# Side-chain replacements in a minibinder against a bacterial exonuclease domain

The starting design is a helical minibinder of 70 residues that rests its first two helices against the target, an exonuclease domain-containing protein from a Saprospiraceae bacterium.

Target sequence: MGFVILDLEATCWKPDQPGREQEVIEIGACLLNPLCEIDSRFSKLIKPEKFPFLSTYCVSLTGISQEEINRSRTFDVVWHEFLDWIDEHADDSIGIFCWGKYDRELLLNSCYKYGLPADCLNSYSDLKQAYAYMKGLSKQVGLDRALTMEGISFEGNRHRALPDAYNLSKLFVKYFDEFLNGRRR

Starting binder sequence: MPNLTPAERERYEKFEEYKGKILERLLANANDPAAVKQHTAILRTLFQVYGGSPDDGQALADEYVAEGRQ

Here is the predicted structure of the unmutated complex.
């Protein structure tokens, strides 16, 4: 079994823009083996189609330039590359782990629009919810806050999918037993 | 290993490889409670993922920790 620690970046606006649908613009993932070692990484930018111009806020937050995103492939291409990456590097079944439930909704909606297989998302686990339960928190906390609470230094650029996934993997490994078994206590 | 398919044999060999590596980590880190907790959890999950019992993983972890503390 492999553990896929996944994070996304999506189009975003400040203030929020009613009627504008968020689109996935980056997928980042770490594949961990049963020893909690990183066997492979996946990192791809995705060109948004409905709202192809990144807001100034989105560029400032992520550091993803318009030029980079314009040269990127669309979600359908990158999603097939992601599935191929799982098949190539995972020995058998996988679990997908993310910080929050929203990334699952973004991926499902995108797969629906493009008519793509989404079966891997059946194994999706929300670590944000699991962390709040494990720590007895009255409300869920963001990834950066959780890492700070755990004394885990962030490595790489914040708000980029692969660096966020990599740093989430440190939290996943630290509480491996609690995340896989503790939610049943 | 008679009667295993090639796929079953590869899966068993991977299990034995991972098991051996984590047991070495337990032995080497037997006096570090945080490392023992983490590596024991990994060994428990390894047994479960490969169709065994987490309790068998726990028992084996306890044995190696006790040996490493001698």
């Amino acid at each position: 079994m492999g553990f896929v620690i996944l994070d996304l970046e999506a189009t975003c606006w400040k203030p929020d823009q009613p009627g504008r649908e968020q689109e996935v613009i980056e997928i980042g993932a770490c594949l961990l083996n049963p020893l909690c070692e990183i066997d492979s990484r996946f990192s791809k930018l995705i060109k948004p189609e409905k709202f192809p111009f990144l807001s100034t806020y989105c560029v400032s937050l992520t550091g993803i330039s318009q030029e980079e995103i314009n040269r990127s492939r669309t979600f359908d291409v990158v999603w097939h590359e992601f599935l191929d990456w799982i098949d190539e590097h995972a020995d058998d079944s996988i679990g997908i782990f993310c910080w929050g439930k929203y990334d699952r909704e973004l991926l499902l909606n995108s797969c629906y629009k493009y008519g793509l297989p989404a079966d891997c998302l059946n194994s999706y686990s929300d670590l944000k919810q699991a962390y709040a339960y494990m720590k007895g928190l009255s409300k869920q906390v963001g990834l950066d806050r959780a890492l700070t609470m755990e004394g885990i230094s962030f490595e790489g650029n914040r708000h980029r999918a692969l660096p966020d996934a990599y740093n989430l993997s440190k939290l996943f490994v630290k509480y491996f037993d609690e995340f896989l078994n503790g939610r049943r206590r | 290993m008679p009667n295993l398919t090639p796929a079953e044999r590869e899966r068993y060999e991977k299990f034995e490889e991972y098991k051996g590596k984590i047991l070495e980590r337990l032995l080497a880190n037997a006096n570090d409670p945080a490392a023992v907790k983490q590596h024991t959890a990994i060994l428990r999950t390894l047994f479960q993922v490969y169709g065994g019992s987490p309790d068998d993983g726990q028992a084996l972890a306890d044995e190696y920790v006790a040996e490493g503390r001698q």

On binder helix 1, Tyr18 lies against the target's Pro34–Leu35 loop, while Arg11, Lys14 and Arg25 form salt bridges with target Asp92, Asp91 and Glu37, respectively. Helix 2 spans the same loop, the target's N-terminus and its stretch from Val173 to Leu180. All structures and outcomes here are computational predictions, not measurements. Each trial modifies the running best, initially the starting design, and only improvements are carried forward.

## 1. Position 48

With phenylalanine in place of Gln48, the binder is predicted to bind about as strongly as before. The glutamine grazes target Asn181, whereas the ring lies against both Leu180 and Asn181, without evident benefit.

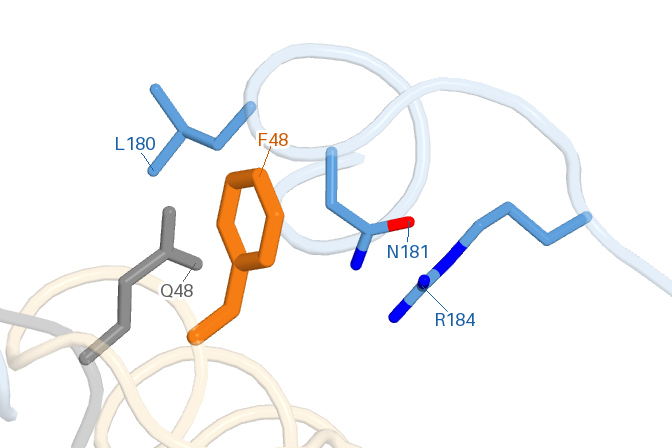
Phenylalanine (orange) in place of binder Gln48 (gray), with target Leu180, Asn181 and Arg184 (blue). These views use one predicted model apiece and draw its polar contacts as dashes; some don't hold up in repeat predictions, and the text doesn't count them.

## 2. Positions 37 and 41

For alanine in place of Lys37 and glutamate in place of Ala41, the finding is that predicted binding deteriorates. Originally, Lys37 pairs with target Glu178 and Ala41 touches target Asp177. The variant cannot be placed reliably, but removing a positive charge and adding a negative one plausibly suits this acidic patch poorly.

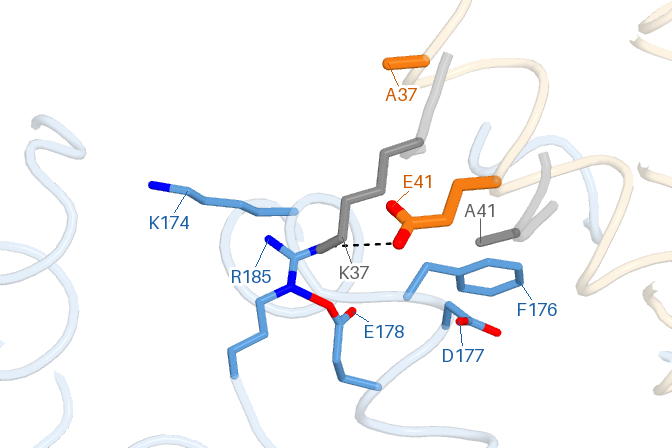
Alanine and glutamate in place of binder Lys37 and Ala41, with target Asp177 and Glu178.

## 3. Position 38

Compared with the running best, methionine in place of Gln38 is computed to be roughly equivalent. A hydrogen bond to the backbone of target Val173 gives way to a glancing contact, suggesting that this bond is dispensable.

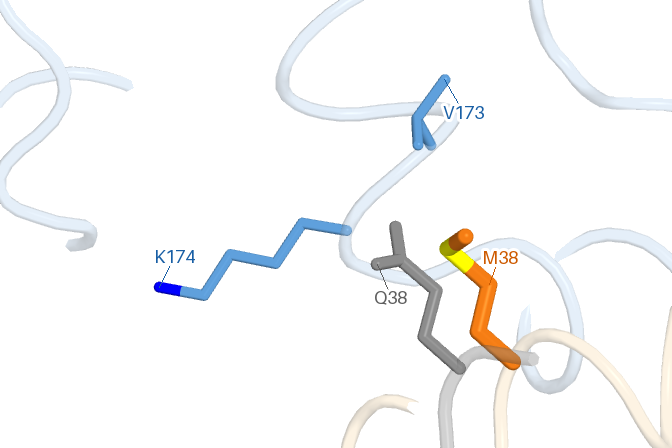
Methionine in place of binder Gln38, with target Val173 and Lys174.

## 4. Positions 14, 25 and 50

The variant with leucine in place of Lys14, glutamate in place of Arg25 and phenylalanine in place of Tyr50 is predicted to bind less tightly than the running best. Its pose is uncertain. Tyr50 only brushes target Pro34, so removing the partners of target Asp91 and Glu37 seems the likelier cause, although no replacement is isolated.

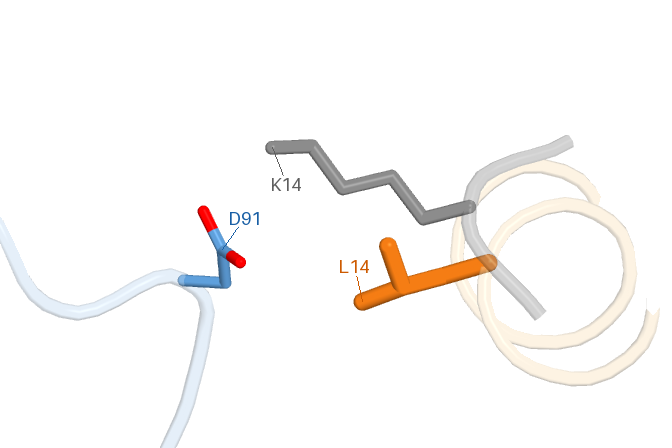
Leucine in place of binder Lys14, with target Asp91.

## 5. Position 11

Modelled binding with lysine in place of Arg11 is on par with that of the running best. The shorter lysine keeps no lasting target contact, so the arginine's salt bridge to target Asp92 appears to contribute little.

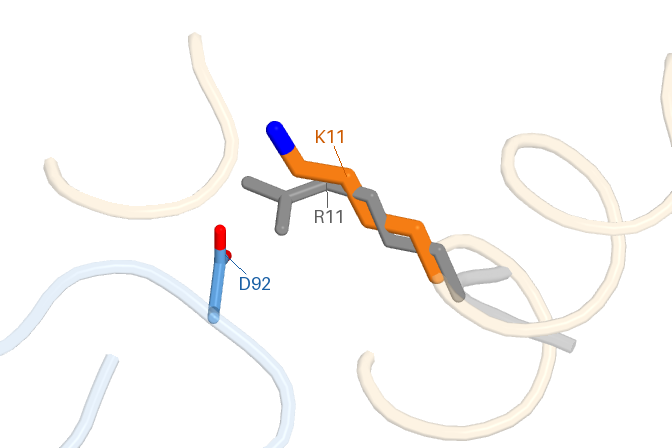
Lysine in place of binder Arg11, with target Asp92.

## 6. Position 18

Here serine in place of Tyr18 is examined, and predicted binding is diminished. The tyrosine ring covers target Pro34 and Leu35, a nonpolar surface that serine is probably too small and polar to bury. No dependable pose emerges.

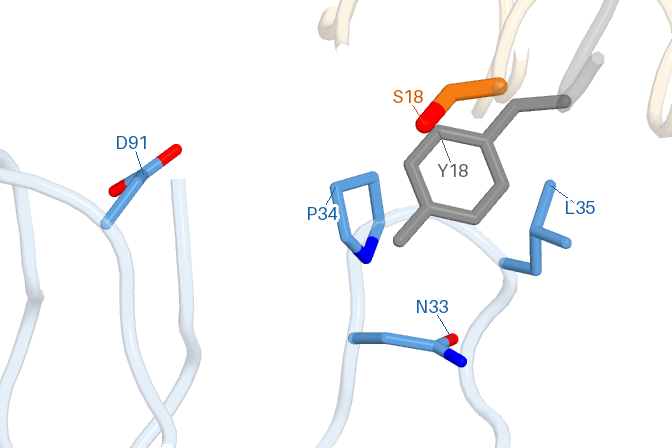
Serine in place of binder Tyr18, with target Asn33, Pro34 and Leu35.

## 7. Positions 18 and 41

With phenylalanine in place of Tyr18 and lysine in place of Ala41, the binder is expected to bind about as strongly as before. Phenylalanine still covers target Pro34 and Leu35 and also reaches Asn33, suggesting that the hydroxyl is unnecessary. Lys41 forms salt bridges with target Asp177 and Glu178, and binder Gln48 gains a hydrogen bond to target Asn181, with no net advantage.

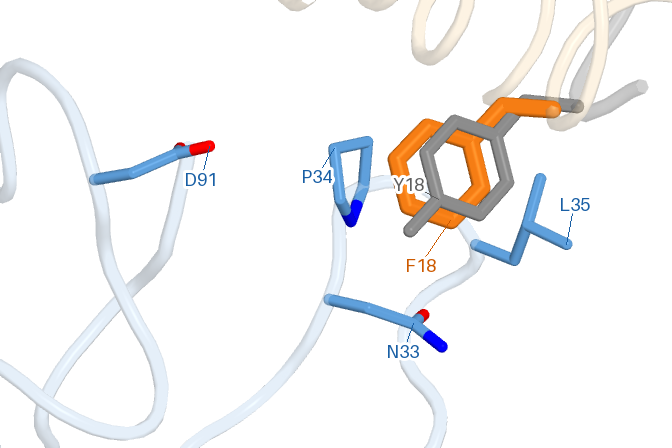
Phenylalanine in place of binder Tyr18, with target Asn33, Pro34 and Leu35.

## 8. Positions 18 and 46

For histidine in place of Tyr18 and phenylalanine in place of Leu46, the prediction is that binding deteriorates. Both original residues rest on target Pro34, and the variant's placement is unresolved. Histidine's polarity, phenylalanine's bulk or both could be responsible.

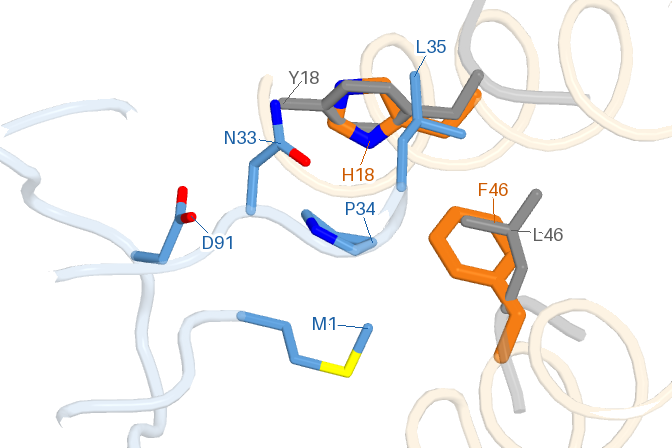
Histidine and phenylalanine in place of binder Tyr18 and Leu46, with target Met1, Pro34 and Leu35.

## 9. Position 49

Against the running best, aspartate in place of Val49 is computed to be better, and it is carried forward. Valine sits against target Met1, whereas aspartate only skims it, so the contacts do not explain the gain. Attraction to the target's N-terminal amino group is one possibility.

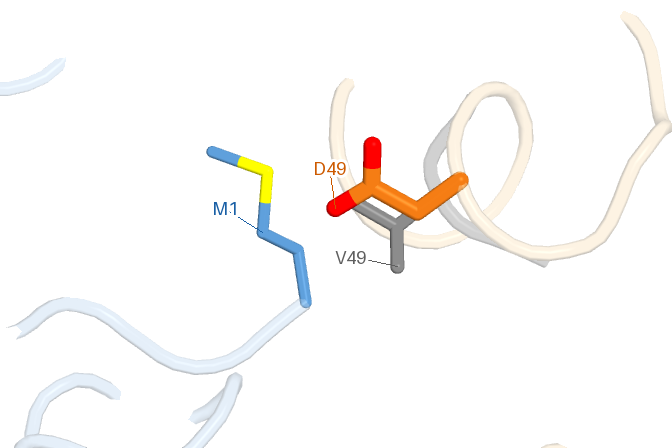
Aspartate in place of binder Val49, with target Met1.

## 10. Position 37

The variant with arginine in place of Lys37 is predicted to bind about as tightly as the running best. The salt bridge to target Glu178 disappears and no stable contact succeeds it. Keeping a positive charge near the acidic patch may suffice.

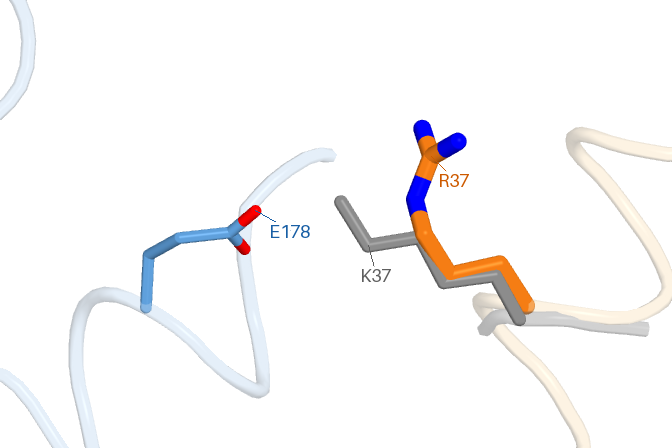
Arginine in place of binder Lys37, with target Glu178.

## 11. Position 18

Modelled binding with glutamine in place of Tyr18 is far worse than that of the running best. The variant has no well-defined pose. A flexible, polar amide is presumably a poor substitute for a flat ring over target Pro34 and Leu35.

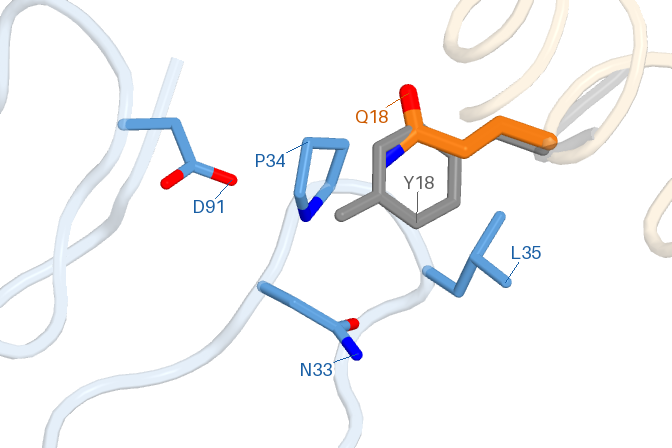
Glutamine in place of binder Tyr18, with target Asn33, Pro34 and Leu35.

## 12. Positions 11, 14 and 41

This trial examines leucine in place of Arg11, arginine in place of Lys14 and serine in place of Ala41, which together diminish predicted binding. Leu11 loses the salt bridge to target Asp92, and Arg14 touches target Asp91 without the former ion pair. Ser41 adds a hydrogen bond to target Asp177. Losing both bridges may matter, but the effects cannot be separated.

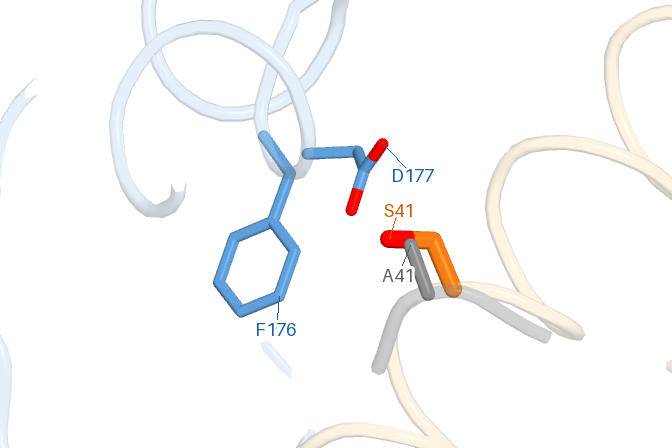
Serine in place of binder Ala41, with target Phe176 and Asp177.

## 13. Position 18

With lysine in place of Tyr18, the binder is predicted to bind far more weakly. Its position on the target is uncertain. The original pose would probably press a charged side chain against nonpolar target Pro34 and Leu35.

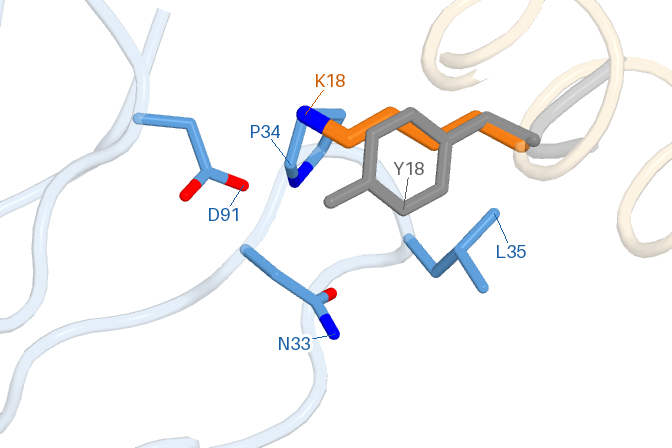
Lysine in place of binder Tyr18, laid onto the earlier design's pose, with target Pro34 and Leu35.

## 14. Positions 14 and 22

For valine in place of Lys14 and phenylalanine in place of Ile22, the result is that computed binding deteriorates sharply. Valine cannot keep the salt bridge to target Asp91, and phenylalanine may crowd target Leu35, where isoleucine fits. Without a reliable pose or separate trials, both explanations remain tentative.

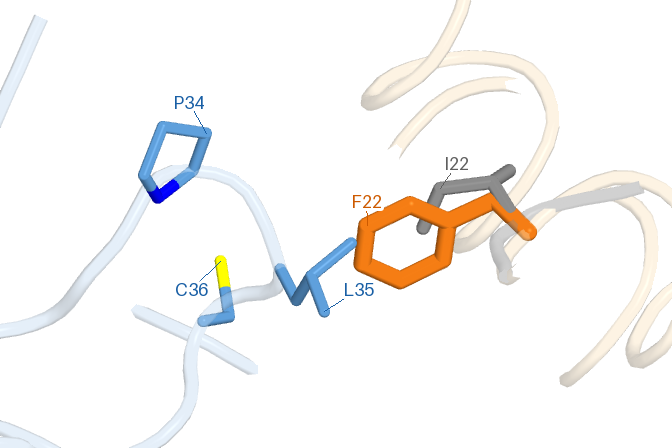
Phenylalanine in place of binder Ile22, laid onto the earlier design's pose, with target Pro34, Leu35 and Cys36.

## 15. Positions 39 and 45

Relative to the running best, asparagine in place of His39 with phenylalanine in place of Thr45 is predicted to be better, and both are kept. Neither residue at position 39 engages the target consistently. Threonine touches target Phe176, while the ring also reaches Met1, Phe3 and Leu180. Filling this hydrophobic patch is the likely explanation, although Phe45 is not tested alone.

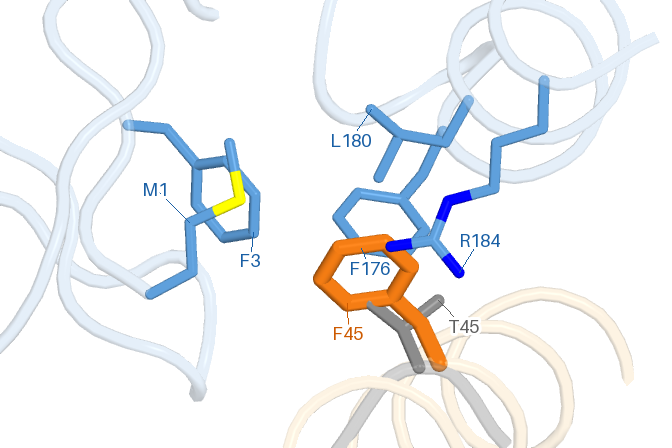
Phenylalanine in place of binder Thr45, with target Met1, Phe3, Phe176 and Leu180.

## 16. Positions 37, 42 and 57

The variant with arginine in place of Lys37, lysine in place of Ile42 and alanine in place of Gly57 is predicted to bind more tightly than the running best, and all three are retained. Arg37 now pairs with target Asp177 as well as Glu178, despite the like charge of target Arg183 nearby. Lys42 keeps isoleucine's contacts with target Cys36 and Phe176 and adds Leu35. Ala57 makes no persistent target contact but might stabilize helix 3. Binder Gln38 also shifts its hydrogen bond from the backbone of target Val173 to that of Phe176. No single replacement can be credited.

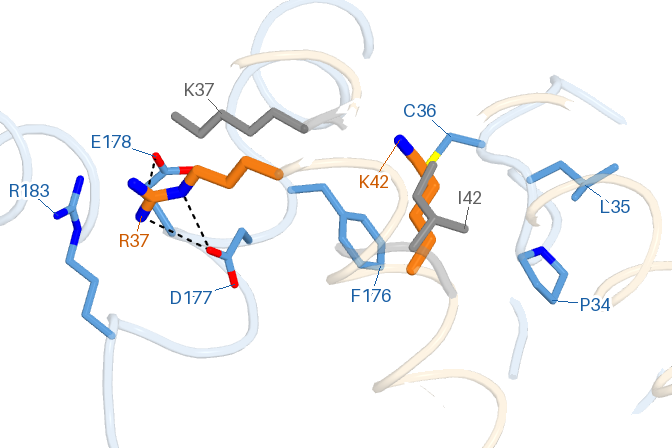
Arginine and lysine in place of binder Lys37 and Ile42, with target Leu35, Cys36, Phe176, Asp177 and Glu178.

## 17. Position 42

Modelled binding with arginine in place of Lys42 is better than that of the running best, and the replacement is kept. Arginine gives up target Leu35 but stays against Cys36 and Phe176, and it donates a hydrogen bond to the backbone of target Val173. Its guanidinium group plausibly anchors the side chain there. Binder Gln38 also gains contact with target Lys174.

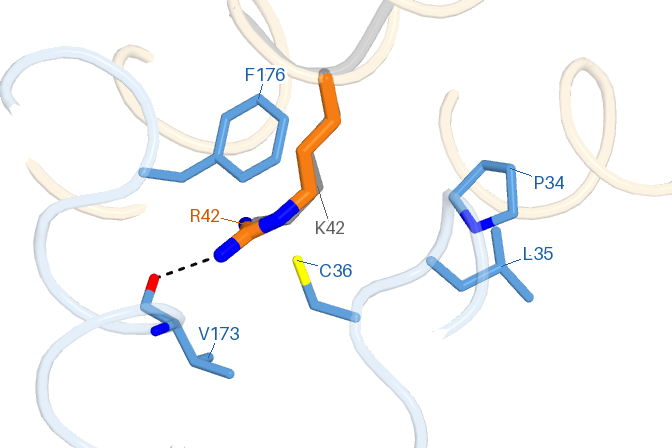
Arginine in place of binder Lys42, with target Cys36, Val173 and Phe176.

## The final design and the target's preferences

The best design overall has this sequence: MPNLTPAERERYEKFEEYKGKILERLLANANDPAAVRQNTARLRFLFQDYGGSPDDAQALADEYVAEGRQ

It carries Arg37, Asn39, Arg42, Phe45, Asp49 and Ala57. It is predicted to bind far better than the starting design, and its interface is modelled with confidence.

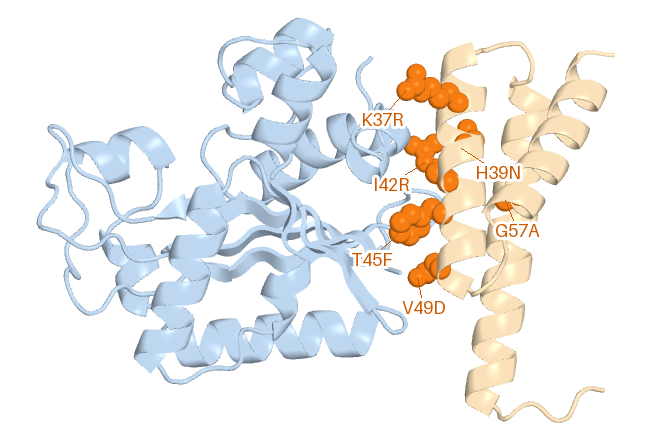
The final complex, with the target pale blue, the binder pale orange and side chains that differ from the start as orange spheres.

On binder helix 1, the predictions favor tyrosine or phenylalanine at position 18 over target Pro34 and Leu35, with Ile22 alongside and the basic Lys14 and Arg25 retained. On helix 2, they favor a large hydrophobic ring at 45 for the patch around target Phe176, arginine at 42 to combine packing with a backbone hydrogen bond, and a positive charge at 37 facing target Asp177 and Glu178. Aspartate is preferred to valine at 49, where it hydrogen-bonds to the backbone of target Met1 in the final model.

The predictions argue most clearly against small, polar or charged substitutes for the ring at binder position 18. Less certainly, because the evidence comes from combined replacements, they disfavor acidic residues at 25 and 41, aliphatic residues at 14 and bulky rings at 22 and 46.